# Mutating a minibinder against a Bacillaceae methyltransferase

The binder covered a largely helical surface of a ubiquinone/menaquinone biosynthesis methyltransferase from Bacillaceae. Aromatic and aliphatic side chains lay there alongside acidic and basic ones, with neighboring loops completing the site.

Target sequence: MRKMVGAEFNELVAFFDGMARTKWLGAIHDTLKEKTGSWQDQDVLDVGCGTGRLLLRGADEAASLTGLDLSTEMIKASQQNFFYHEYSQKSEFIVGDACQLPFSSQQFDLVVSTCVMFLLPVPQEGIREMLRVTKQGGAIAMLNPSVKMSQQEAFQYCKNHGITGFEQTTMLKWANVSTKRHRYDEEGLRLLLQQEGAQDVEHHSVLEGLAMITYAKKR

Starting binder, 66 residues in three helices: MATPRERRRRRFLVIASQFIMMLFSDDDGDIFDELDALFDETDAANGGEAVYEDMALAAVKFFRSR

In silico complex, binder last:
Amino acid sequence: MRKMVGAEFNELVAFFDGMARTKWLGAIHDTLKEKTGSWQDQDVLDVGCGTGRLLLRGADEAASLTGLDLSTEMIKASQQNFFYHEYSQKSEFIVGDACQLPFSSQQFDLVVSTCVMFLLPVPQEGIREMLRVTKQGGAIAMLNPSVKMSQQEAFQYCKNHGITGFEQTTMLKWANVSTKRHRYDEEGLRLLLQQEGAQDVEHHSVLEGLAMITYAKKR
Amino acid sequence: MATPRERRRRRFLVIASQFIMMLFSDDDGDIFDELDALFDETDAANGGEAVYEDMALAAVKFFRSR
């Protein structure tokens, strides 16, 4: 039974690693890293880390890098990537639930999430946990689809930017799930974050307004 | 505080959403309602104690059959 499921999870890992390596999502990861500032000497957590590609961007400068994902196979791939890039000594990858993070309150300087919050049945539960484990004066950053997101708008964006093939496929699949899960406007997400204990909320539009990167400080 | 069943349901829906992303490109507005029913059936079939692997198998079977 359990061995039969392993092959499908290997396909899942390859798909999400491939998506993380696309130009469109890779550029978003670059922008998120830039908007979060220097990771020098910081303890950084990625909630829904997938194959660890975002964390790799700051691995040289960070004090520690922690990744959490529900999938054992994603965690295994993250460990392999960090081993390959020679960052295993400062990294930890944990199988866990974004809505019940297995970390102490106020443990991390920076907590990021790009691929899980909008998929949760109640994203507020994951956001609350992100803020709980963030130090006072620390920060969070996340990627979310905006209320403008749709498959039609994503396809038009791809046409306008010459995005085809696997690049287009991954963006349209991301758009499809986004329209069936949670999308945010800036004011709504700002209010939610403020209610959960954040301040200095800043939004940065990506994909010409179809998604946004949101940065906030913990009070 | 979320009950154990509520936590299992959350995990299932995340797993299923990832498989939807990988496998589907159709705009099927009812698929998440079907996932609630699938969770209920899977959890009941495992005595109200379905674990990650039970849920993953159910999700794989569901999406392969579509």

All structures and outcomes were computed, and nothing was measured in a laboratory. Each trial mutated the working design, meaning the best binder so far, and was compared with it. Mutated positions always belong to the binder.

## Trial 1

Changing M to H at position 22 and A to N at position 56 was predicted to be harmful. The methionine had rested against target E11, L12 and F15, and the alanine against target F9. More polar side chains may have suited these mostly hydrophobic neighbors poorly, but the variant could not be placed reliably.

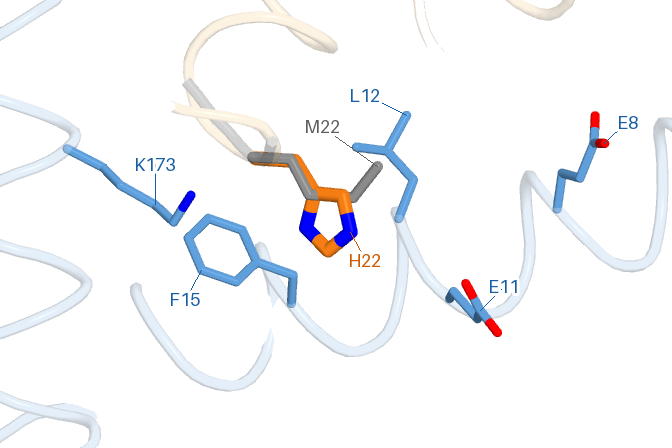
M to H at position 22, with the old side chain gray, the new one orange, and target residues including L12 and F15 blue. These views use one predicted model apiece and draw its polar contacts as dashes; the text counts only contacts that most of the models share.

## Trial 2

The calculation disfavored D to S at position 27 with F to L at position 32. The aspartate had formed a salt bridge with target K180, while the phenylalanine lay against target K180 and R181. Serine could not supply that charge, though without a dependable model the cause remained uncertain.

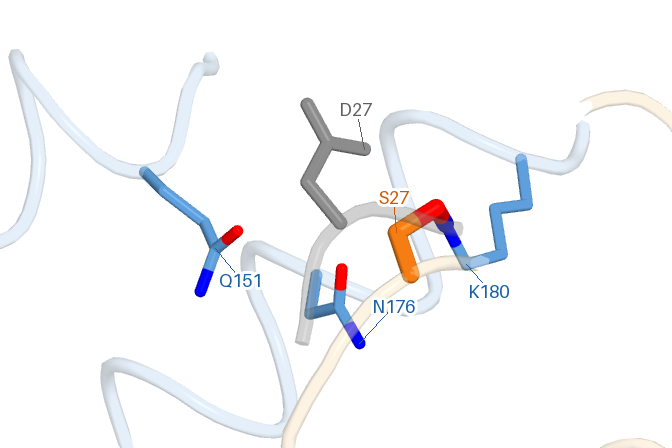
D to S at position 27, with target Q151, N176 and K180.

## Trial 3

Predicted binding was weaker after R to K at position 10, D to P at position 27 and E to R at position 53. Binder R10 and D27 had paired with target E125 and K180, respectively. Shortening one and removing the other's charge may have mattered, but the new contacts could not be established.

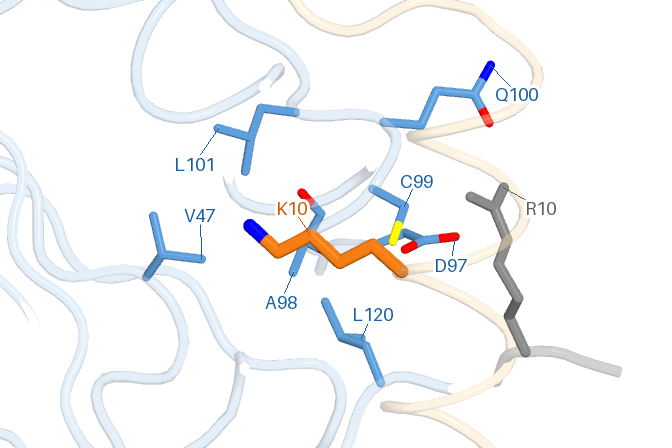
R to K at position 10, overlaid on the earlier design's pose near target C99, Q100 and L120.

## Trial 4

Together, F to G at position 24 and F to D at position 32 made predicted binding much stronger. Binder F24 had bonded to target K173 through its backbone, and glycine only grazed that residue. At position 32, packing against target K180 and R181 gave way to a salt bridge with R181, suggesting that an acid suited this basic patch. Binder S17 also gained a hydrogen bond to target R181, although binder D27 lost its salt bridge. Neither mutation was tested alone, and both entered the working design.

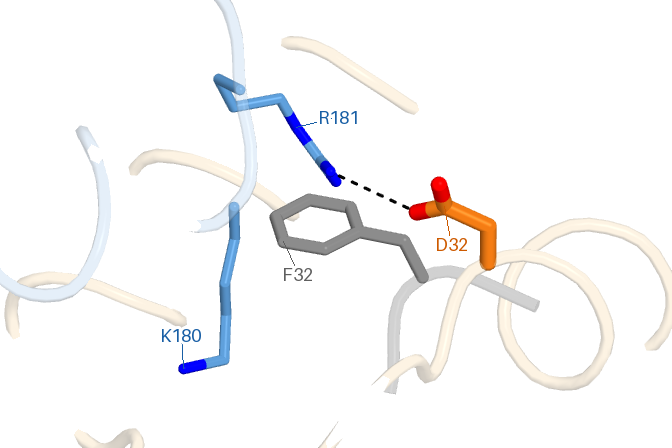
F to D at position 32, with target K180 and R181.

## Trial 5

The combination of R to I at position 11, M to L at position 22 and L to G at position 35 was strongly disfavored by the calculation. Isoleucine still touched target L70 and D97 but lost the salt bridge to D97. Binder L22 kept methionine's packing partners without its backbone hydrogen bond to target K173. Position 35 had made little contact, though glycine may have destabilized the binder's second helix.

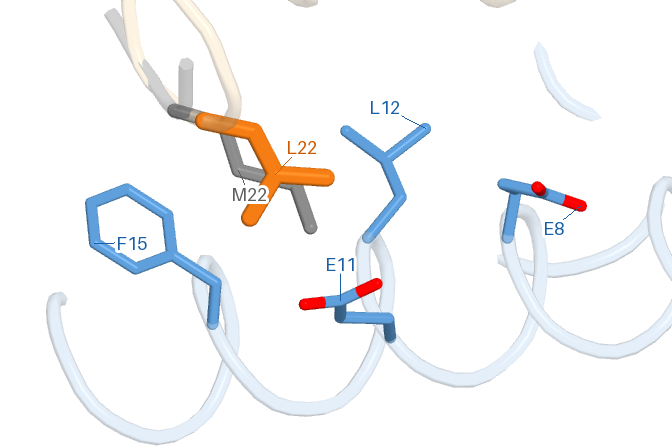
M to L at position 22, with target E11, L12 and F15.

## Trial 6

With P to R at position 4, R to F at position 11 and G to D at position 29, predicted binding was much weaker. Position 4 made no lasting contact in either form. Phenylalanine preserved the packing at position 11 but could not pair with the charge of target D97. That loss may have outweighed a new salt bridge between binder D29 and target K180.

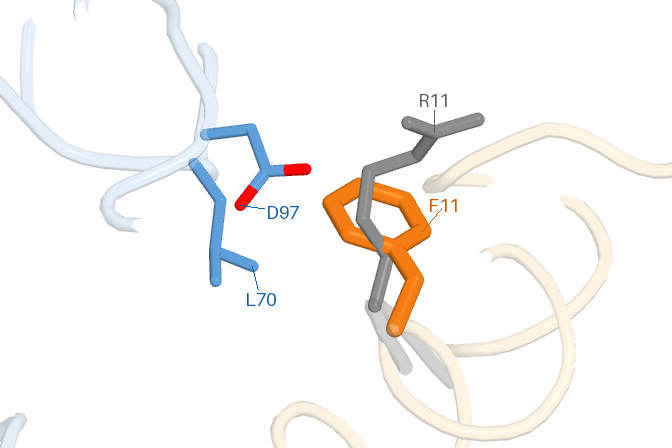
R to F at position 11, with target L70 and D97.

## Trial 7

Mutating R to F at position 11, L to R at position 35 and Y to T at position 52 was predicted to be very harmful. The bridge to target D97 disappeared again, and binder R35 brought a like charge near target R181. The small threonine also lost tyrosine's contacts with target F9, L70 and S71. Any of these could have contributed.

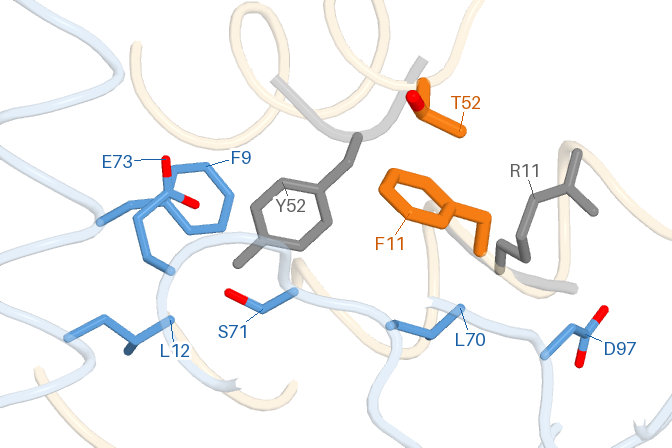
Y to T at position 52 and R to F at position 11, with target F9, L70, S71 and D97.

## Trial 8

The calculation favored I to A at position 20, M to F at position 22 and S to D at position 25. Alanine gave up most of the packing against target V177 and K180, whereas phenylalanine reached target F16 while losing the backbone bond to target K173. Position 25 remained peripheral. Added hydrophobic contact, including binder V14 against target L119, may have offset the losses. All three mutations were carried forward.

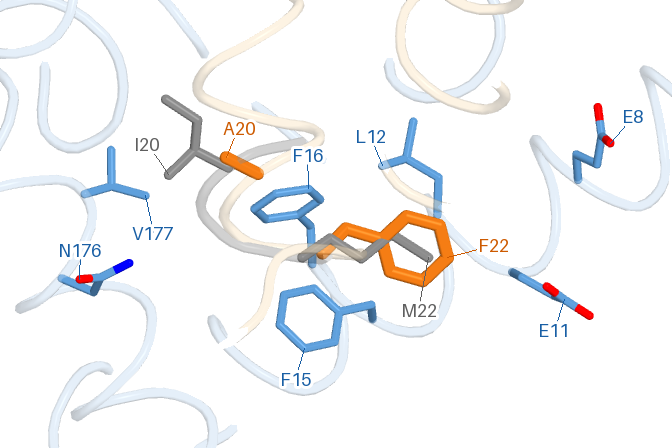
M to F at position 22 and I to A at position 20, with target L12, F15, F16 and V177.

## Trial 9

Changing F to V at position 19 and Y to F at position 52 was predicted to be harmless but brought no gain. Valine left target F9 and only brushed target L12, while binder F52 lacked tyrosine's contact with target F9 and hydrogen bond to target S71. These interactions seemed dispensable here, and the working design stayed as it was.

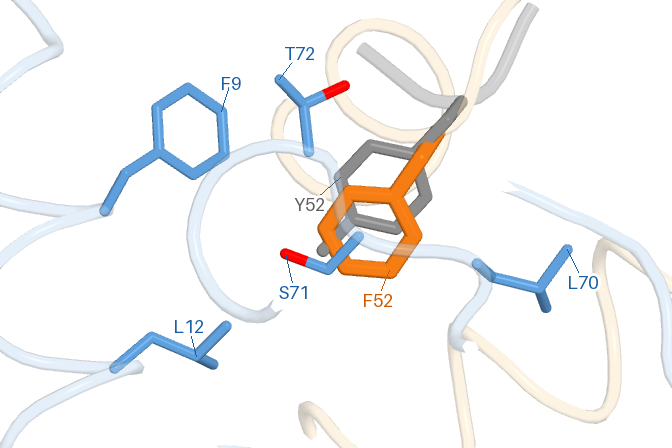
Y to F at position 52, with target F9, L70 and S71.

## Trial 10

Pairing Y to F at position 52 with L to A at position 57 weakened predicted binding. Position 52 lost the same interactions as before, and position 57 exchanged contact with target V5 for target K3. The contrast with trial 9 pointed toward the loss of leucine's hydrophobic bulk, although the variants also differed at position 19.

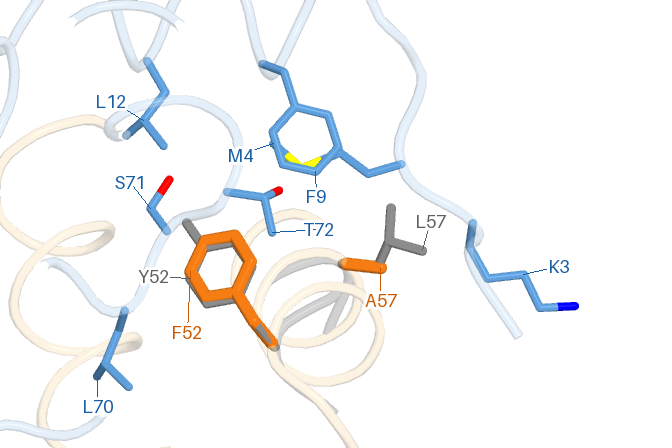
Y to F at position 52 and L to A at position 57, with target K3, F9, L70 and S71.

## Trial 11

The set of F to V at position 19, A to M at position 20 and F to M at position 22 was predicted to be helpful. Valine kept contact with target L12 but not F9. Binder M20 reached target V177 and K180, plausibly filling space that alanine had left, and binder M22 regained the backbone hydrogen bond to target K173. This variant became the working design.

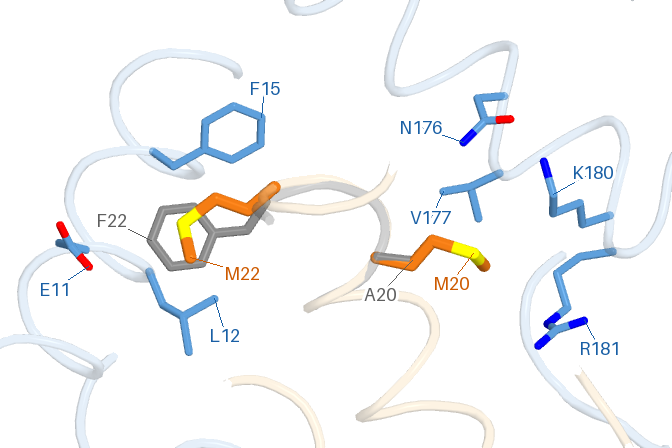
F to M at position 22 and A to M at position 20, with target L12, F15, V177 and K180.

## Trial 12

Predicted binding was essentially unchanged by D to S at position 25 and V to T at position 51. Serine added a backbone hydrogen bond to target N176 while binder D26 lost its bond to target Q151, perhaps an even exchange. Position 51 stayed off the interface. Neither mutation was kept.

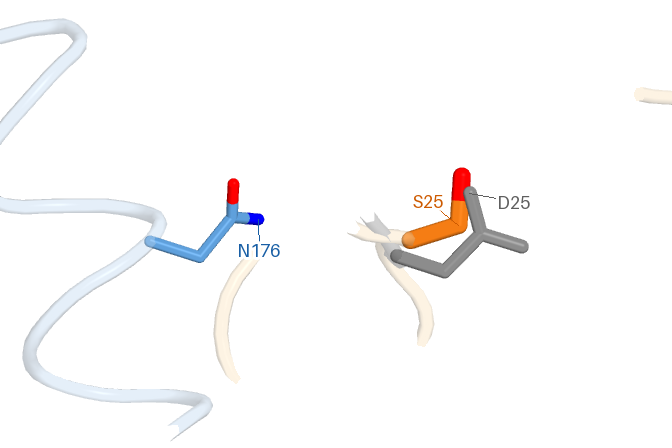
D to S at position 25, with target N176.

## Trial 13

The mutations R to Y at position 7, M to I at position 20 and E to Y at position 53 were disfavored by the calculation. Isoleucine retained methionine's partners. Binder Y7 lost arginine's hydrogen bond to target Q100 and salt bridge with target E125, and binder Y53 lost glutamate's hydrogen bond to target T72 and contact with target M4. Aromatic packing apparently did not replace these polar links.

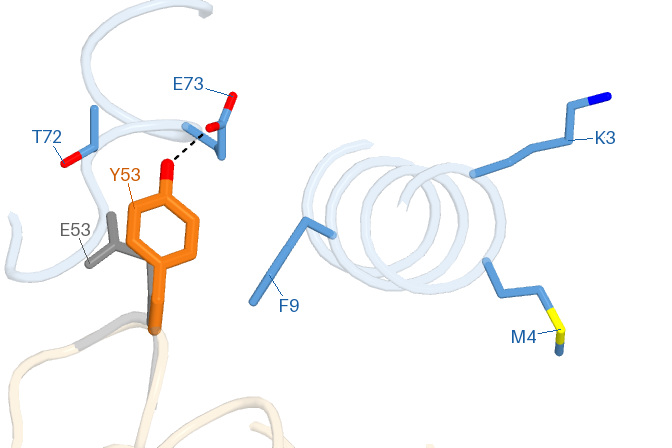
E to Y at position 53, with target M4, F9 and T72.

## Trial 14

Introducing S to Q at position 17 and M to Q at position 21 left predicted binding far weaker. Binder M21 had nestled among target F16, M19, K173, W174 and V177. Glutamine kept only F16 and V177, its amide probably a poor match for this largely nonpolar pocket. Binder Q17 packed more widely than serine but lost the hydrogen bond to target R181.

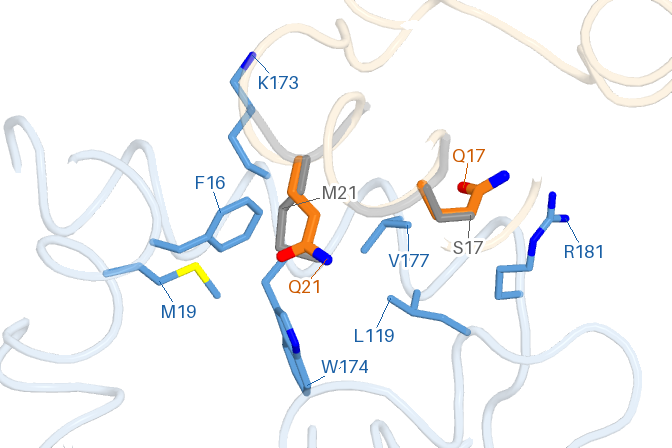
M to Q at position 21 and S to Q at position 17, with target F16, M19, W174 and R181.

## Trial 15

Taken together, R to K at position 11, M to I at position 20 and M to F at position 21 were predicted to be harmful. Lysine, although positive, missed the salt bridge to target D97, and isoleucine lost contact with target K180. Phenylalanine kept the pocket contacts and added target F15, so the cost may have arisen at the other positions.

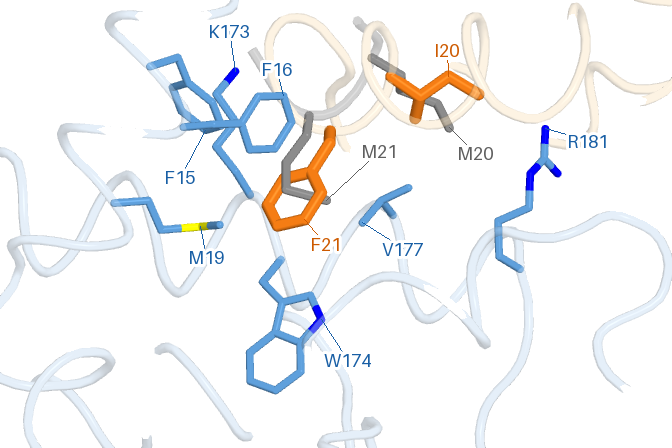
M to F at position 21 and M to I at position 20, with target F15, F16, W174 and V177.

## Trial 16

The calculation disfavored V to T at position 19, G to D at position 29 and A to E at position 37. Threonine, similar to valine in shape but more polar, lost contact with target L12. Binder D29 and E37 made no persistent target contacts, leaving their effects unexplained. Packing against target L119 and V122 was also lost elsewhere.

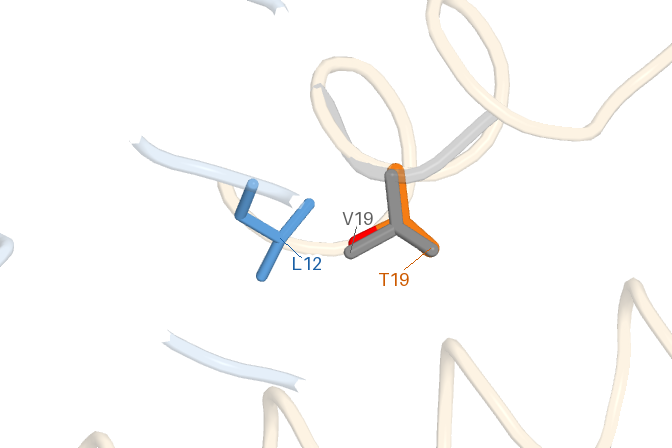
V to T at position 19, with target L12.

## What the target wants from a binder

The best design came from trial 11, with much stronger predicted binding than the start and a confidently modelled interface. It differed from the start in carrying V19, M20, G24, D25 and D32.

Final binder: MATPRERRRRRFLVIASQVMMMLGDDDDGDIDDELDALFDETDAANGGEAVYEDMALAAVKFFRSR

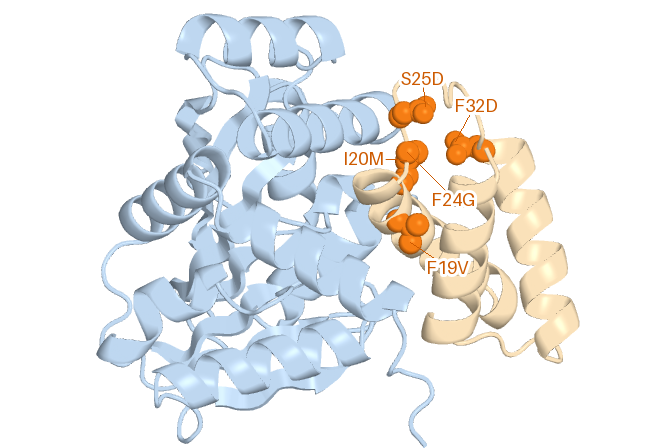
The final complex, with the target pale blue, the binder pale orange and side chains that differ from the start as orange spheres.

Because mutations came in groups, preferences at single positions remained inferences. The predictions favored a hydrophobic face on the binder's first helix, with M21 in the pocket around target F16 and W174, M22 or phenylalanine against target L12 and F15, and M20 over target V177. Valine or phenylalanine served at position 19. On the third helix, they favored an aromatic ring at position 52 and leucine at position 57.

Around this core, the predictions favored complementary polar groups: arginines at positions 7, 10 and 11 facing target E125 and D97, glutamate at position 53 near target T72, and serine at position 17 with aspartate at position 32 facing target R181, accompanied by glycine at position 24. They argued against replacing binder R11, even with lysine, placing positive charge beside target R181, or putting polar side chains at positions 19, 21 and 22.